Student: What chemical problem does this site pose for a binder?

Tutor: The target, an antitoxin Xre/MbcA/ParS toxin-binding domain-containing protein from uncultured Jannaschia sp., offers helices and loops that mix nonpolar side chains with charges of both signs. Covering nonpolar surface is generally favorable, but pulling a charge out of water is costly unless it finds a partner.

Student: Our binder is a nanobody of 115 residues, and each chain is numbered sequentially, without an antibody scheme.

The target sequence: MNRKANDRSKSVVDADGRVTRPAAIHVISKAARRIARAWSLTPDEAARLLDVPDVVWARIAAGSYAEPFEAGQGKRAGLLVALYEDGHRAFEGPLATTWVMRPNTGPDFGGRRPVDLMLDDGIEGMRIVLAHLQYIWYGK

The starting binder: QLQLVESGGGLVQAGGSMRLSCAASRNLIFYEVGWHRQAPGKQRELVAKIFDEETDYADSVKGRFTISRDNTKNTVYLQMNSLKVEDTAVYYCAADYIFAEVEYWGQGTQVTVSS

Tutor: The structures here are computed, so every binding effect is a prediction rather than a measurement. The starting binder has no reliable placement on the target. It is our first incumbent, meaning the best design so far, on which each new change is made.

Student: With E to D at position 101, would the binder hold the target more firmly?

Tutor: No, it is predicted to hold about as firmly as before. This CDR3 change shortens an acid by one carbon. Neither version docks convincingly, so there are no contacts to compare, and the start remains the incumbent.

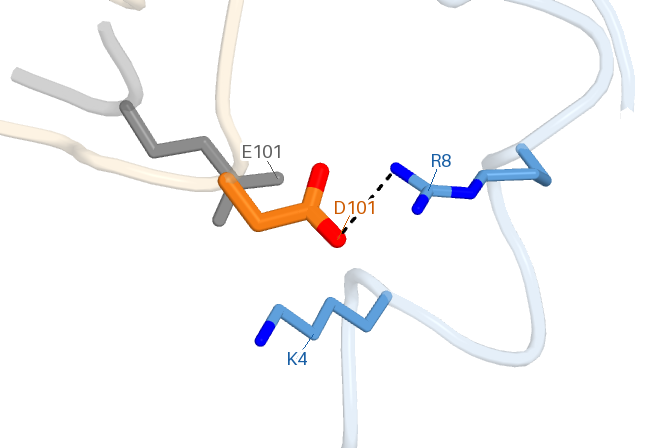
E to D at binder position 101, with the old side chain gray, the new one orange, and target K4 and R8 blue. Dashes in these pictures mark polar contacts in a single prediction; the text counts only contacts that most of the models share.

Student: Does D to Y at position 52 make the binder less effective?

Tutor: No, more effective, by prediction. The binder now takes a defined position, with Y52 in CDR2 lying against target H26 and V27 and hydrogen bonding to H26. Tyrosine offers a broad ring with a polar tip, which plausibly suits this partly nonpolar helix better than a short acid. Y52 is carried forward.

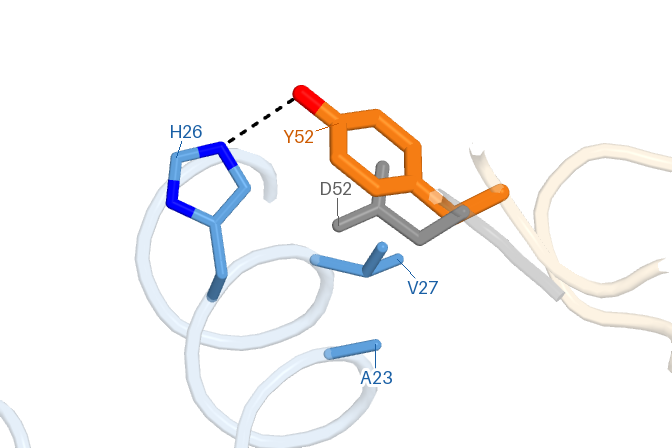
D to Y at position 52, with target A23, H26 and V27.

Student: Does binding get worse or better with F to I at position 30 plus E to Y at position 54?

Tutor: Far worse, the prediction says, and the docking becomes uncertain. In the incumbent, F30 in CDR1 covers target V27, A31 and V81, while E54 in CDR2 touches target A23 and forms a salt bridge with R21. Losing either the ring or the charge could hurt, and this design cannot separate them.

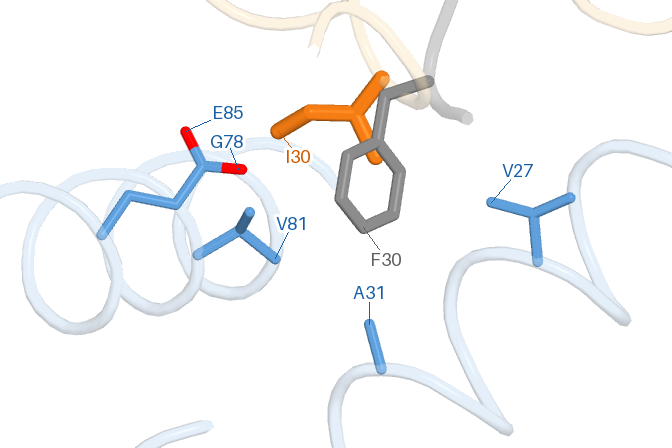
F to I at position 30, with target V27, A31, G78, V81 and E85.

Student: Is the interaction likely to be reinforced by F to M at position 99?

Tutor: No, it is expected to be badly undermined. F99 in CDR3 rests on target I28, A77, G78 and V81, whereas the methionine design finds no dependable placement. Alanine and glycine leave room on a helix surface, and a flat, rigid ring may fill it better than a flexible chain.

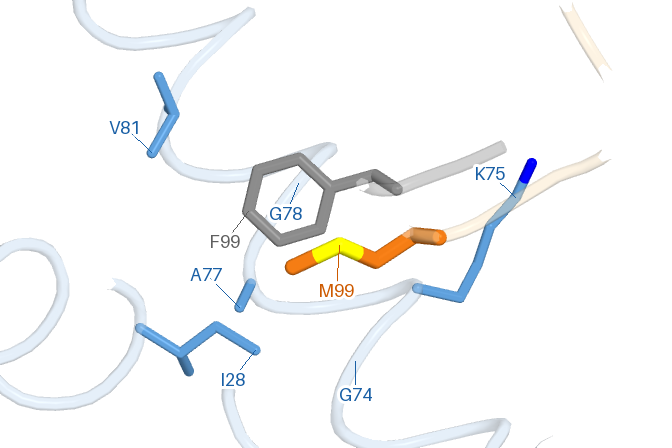
F to M at position 99, with target I28, G74, K75, A77, G78 and V81.

Student: Would Y to A at position 97 give a firmer hold?

Tutor: No, the predicted hold is less firm. Y97 in CDR3 only grazes target G78, yet with alanine the binder's position is unresolved. So light a contact does not explain the loss; perhaps the ring supports the loop's shape.

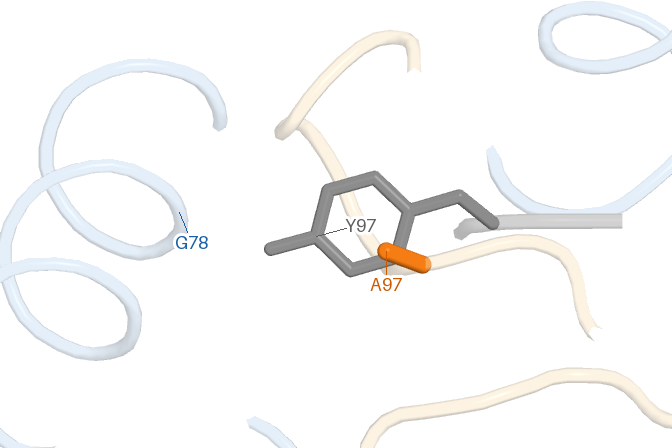
Y to A at position 97, with target G78.

Student: Does I to N at position 29 render the binder less effective?

Tutor: Yes, far less effective as modelled. I29 in CDR1 just brushes target V27, and the asparagine design has no trustworthy docking. A polar amide might disturb the loop's own packing, but the target contact alone cannot account for so large an effect.

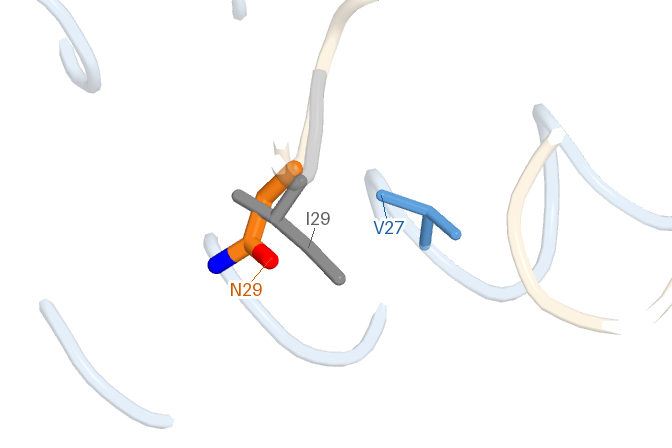
I to N at position 29, laid onto the earlier design's pose, with target V27.

Student: Is binding worse or better with Y to Q at position 97 and E to T at position 101?

Tutor: Much worse, by prediction. Binder Y97 and E101 make only glancing contact with target G78 and R3, respectively, and replacing both leaves no settled arrangement. Both replacements of Y97 accompany losses, but here the removed acid could also matter. The contacts explain little.

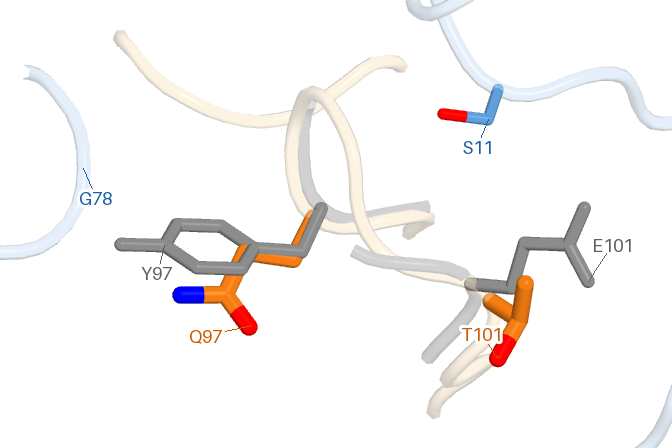
Y to Q at position 97 and E to T at position 101, laid onto the earlier design's pose, with target S11 and G78.

Student: Are I to L at position 98 and A to E at position 100 likely to reinforce the interaction?

Tutor: Yes, it is predicted to be reinforced. In CDR3, L98 meets target V12 and I28 just as isoleucine does, and position 100 has no consistent target contact before or after. Elsewhere, binder F51 gains contact with target R21. A subtle adjustment of fit is possible, but neither change can take the credit alone. Both join Y52 in the incumbent.

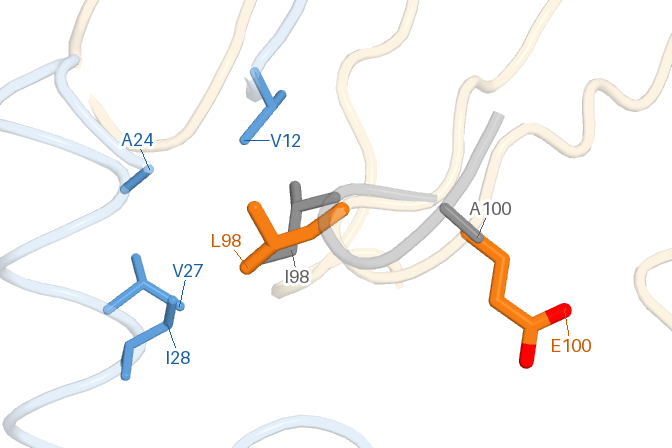
I to L at position 98 and A to E at position 100, with target V12, A24, V27 and I28.

Student: With K to W at position 49 and Y to H at position 52, would the binder hold more firmly?

Tutor: No, far less firmly in the prediction, and without a clear placement. K49 in CDR2 skims target K10, while Y52 covers target A23, H26 and V27 and hydrogen bonds to H26. Histidine may lack tyrosine's reach, or the bulky tryptophan may crowd its neighbors.

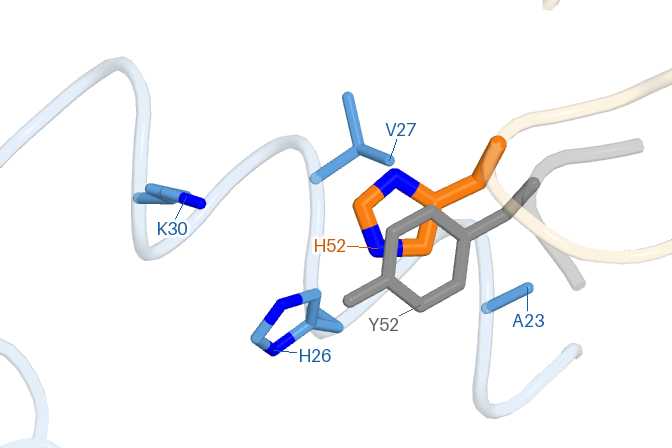
Y to H at position 52, with target A23, H26, V27 and K30.

Student: Do F to M at position 30 and F to H at position 99 make the binder less effective?

Tutor: Yes, it is expected to be far less effective. Binder F30 lies on target V27, A31 and V81, and binder F99 on target I28, A77, G78 and V81. With both replaced, the docking is in doubt. A flexible chain and a polar ring may cover this nonpolar patch poorly, though their separate costs are unknown.

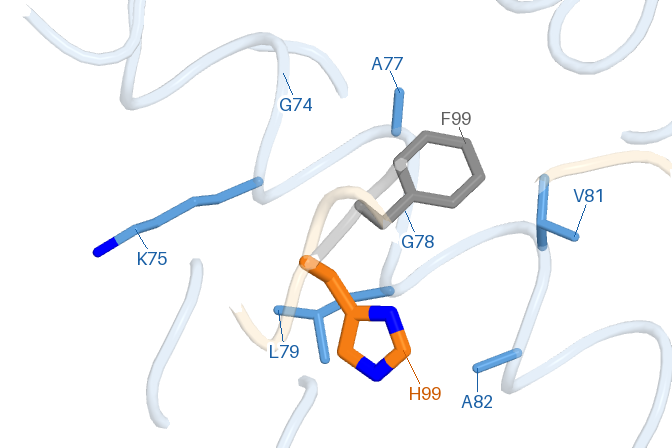
F to H at position 99, with target G74, K75, A77, G78, L79, V81 and A82.

Student: Does binding get worse or better with Y to V at position 52?

Tutor: Worse, the prediction says. Valine still touches target A23 and V27 but loses both the packing and the hydrogen bond with H26. The binder shifts, and its F51 leaves target V27. A small nonpolar group apparently does only part of tyrosine's job.

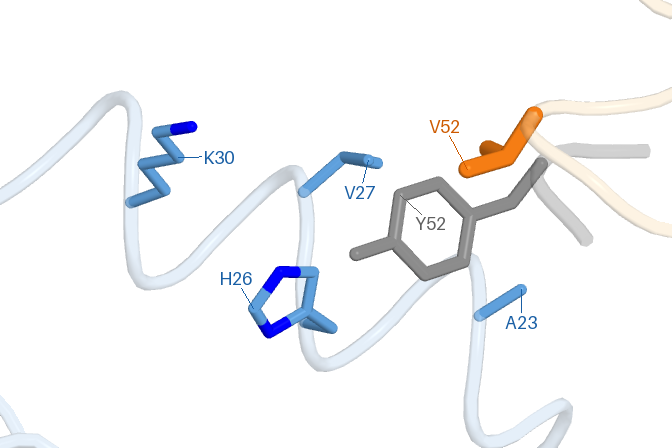
Y to V at position 52, with target A23, H26, V27 and K30.

Student: Is E to D at position 101 likely to strengthen the interaction in the present incumbent?

Tutor: Yes, it is predicted to strengthen it. E101 forms a salt bridge with target R8, whereas the shorter D101 lies against target K10. The binder shifts: its S25 gains a backbone hydrogen bond with target R89, its N27 gains one with E85, and its R26 settles against E85. In exchange, binder F30, F51 and L98 lose contact with target A31, V27 and I28, respectively. The new contacts around CDR1 may outweigh those losses, and D101 is kept. The same change is neutral in the starting binder, so context matters.

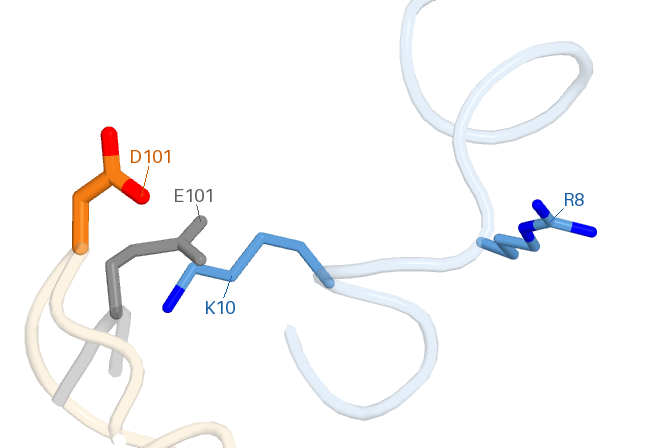
E to D at position 101, with target R8 and K10.

Student: Would L to F at position 98 tighten the hold?

Tutor: No, the modelled hold is far looser. L98 now nestles against V12 and V13 in a target loop, and with phenylalanine no convincing complex emerges. Both isoleucine and leucine are accommodated here, so a larger, flat ring may simply fit poorly.

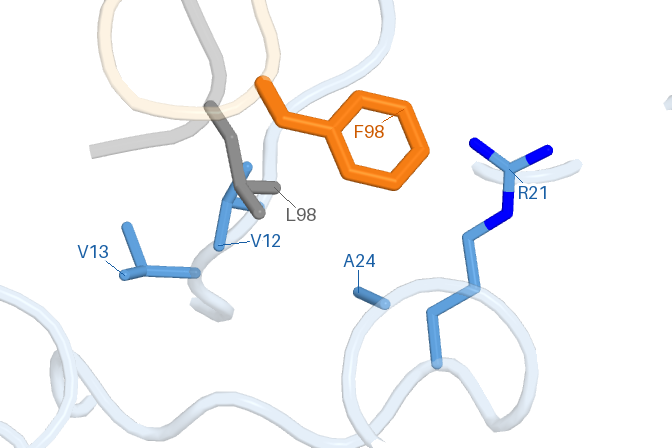
L to F at position 98, with target V12, V13, R21 and A24.

Student: Does Y to F at position 52 with L to K at position 98 leave the binder less effective?

Tutor: Yes, far less, by prediction. The binder docks differently: F52 meets target K30 and R34 instead of A23, H26 and V27, and K98 meets target V27 instead of V12 and V13. One change removes a hydrogen-bonding hydroxyl, and the other puts a charge where valines were covered. Either could be responsible.

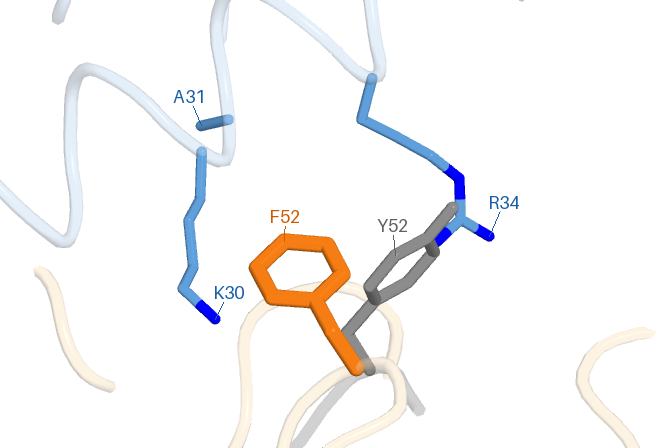
Y to F at position 52, with the old binder laid onto the new pose and target K30, A31 and R34.

Student: Is binding worse or better with F to E at position 99?

Tutor: Much worse, as computed. F99 covers target I28, G74 and G78, and glutamate leaves the docking undetermined. Those residues offer no positive charge to compensate a buried acid. Together with the methionine result, this suggests that both nonpolar character and ring shape matter.

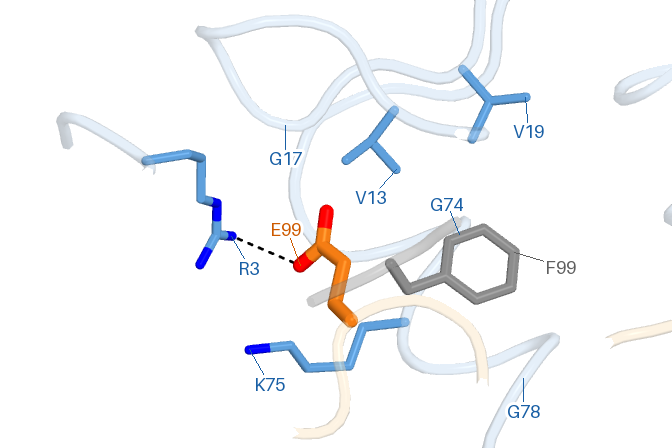
F to E at position 99, with target R3, V13, G17, V19, G74, K75 and G78.

Student: Is the interaction likely to be reinforced by E to M at position 100?

Tutor: No, it is expected to be greatly undermined. E100 has a backbone hydrogen bond with target K10, whereas M100 lies on target G78 and L79. The binder shifts, gaining contacts from its F30 to target A31 and from its Y97 to G78, but its S25 and R26 lose their links to target R89 and E85. Methionine may draw the loop toward nonpolar surface at the expense of those polar contacts.

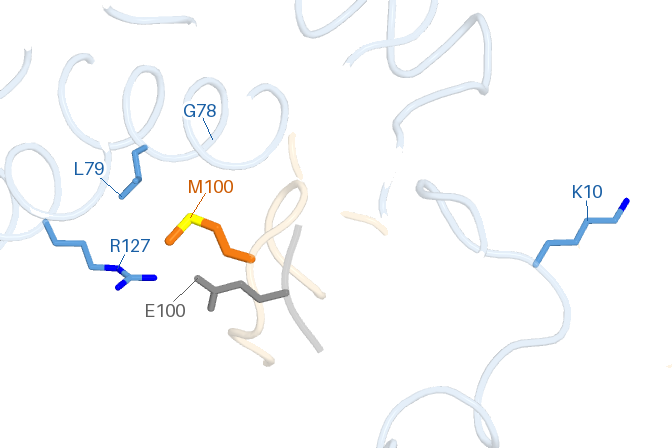
E to M at position 100, with target K10, G78, L79 and R127.

Student: With I to W at position 29, would the binder hold on more firmly?

Tutor: No, it is predicted to hold less firmly. I29 now rests on target V81. Tryptophan reaches target V27, K30, A31 and R34 instead, and binder N27 gains packing against target E85. Touching more residues brings no benefit here, perhaps because the compact fit against V81 is worth more.

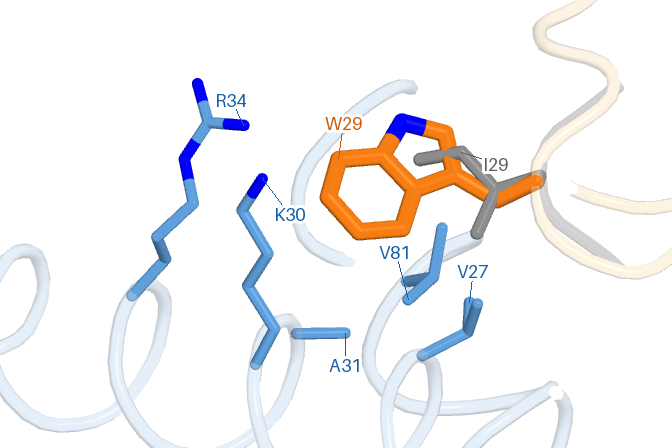
I to W at position 29, with target V27, K30, A31, R34 and V81.

Student: Does R to Y at position 26 render the binder less effective?

Tutor: Yes, far less effective in the prediction. R26 in CDR1 forms salt bridges with target E85 and D86, despite the like charge of R89 nearby. Tyrosine merely grazes R89. The binder shifts, and its S25 and N27 lose their hydrogen bonds, although its F30, F51 and L98 regain their earlier contacts. Arginine's charge probably anchors this edge of the interface.

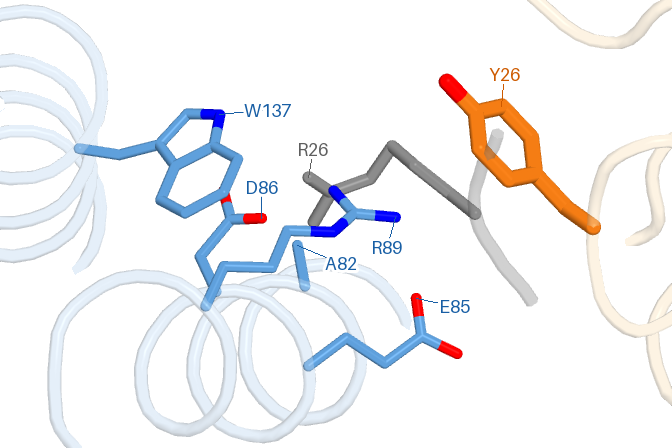
R to Y at position 26, with target A82, E85, D86, R89 and W137.

Student: Which design is best overall?

Tutor: The one with D to Y at position 52, I to L at position 98, A to E at position 100 and E to D at position 101. Its predicted binding is far better than the start's, with moderate confidence in the interface.

Its sequence: QLQLVESGGGLVQAGGSMRLSCAASRNLIFYEVGWHRQAPGKQRELVAKIFYEETDYADSVKGRFTISRDNTKNTVYLQMNSLKVEDTAVYYCAADYLFEDVEYWGQGTQVTVSS

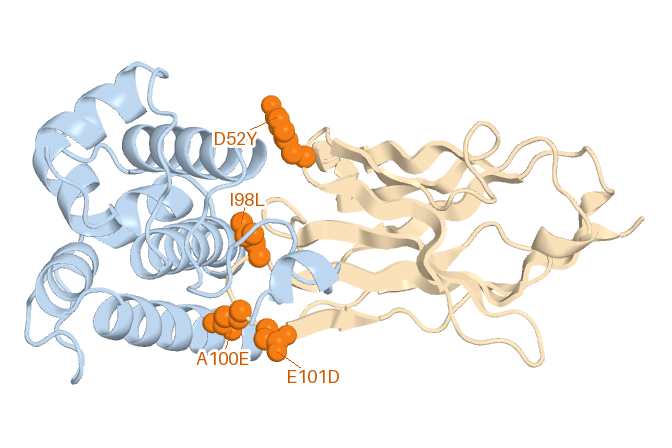
The whole final complex, with the target pale blue, the binder pale orange, and side chains that differ from the start as orange spheres.

Student: So what does this target want from a binder?

Tutor: The predictions favor aromatic rings on its helices: binder F30 over target V27, I28, A77, G78 and V81, F99 over I28, G74 and G78, and Y52 hydrogen bonding to H26. They favor medium aliphatic side chains alongside, with binder I29 on target V81 and L98 on V12 and V13.

Around that center, they favor complementary polar groups. Binder R26 pairs with target E85 and D86, supported by hydrogen bonds from binder S25 and N27. Binder E32 and E54 pair with target R21, and binder E100 and D101 sit at target K10.

The predictions argue against giving up the rings at binder positions 52, 97 and 99, adding bulky rings at 29 or 98, putting asparagine at 29, or trading the charges at 26 and 100 for more hydrophobic groups.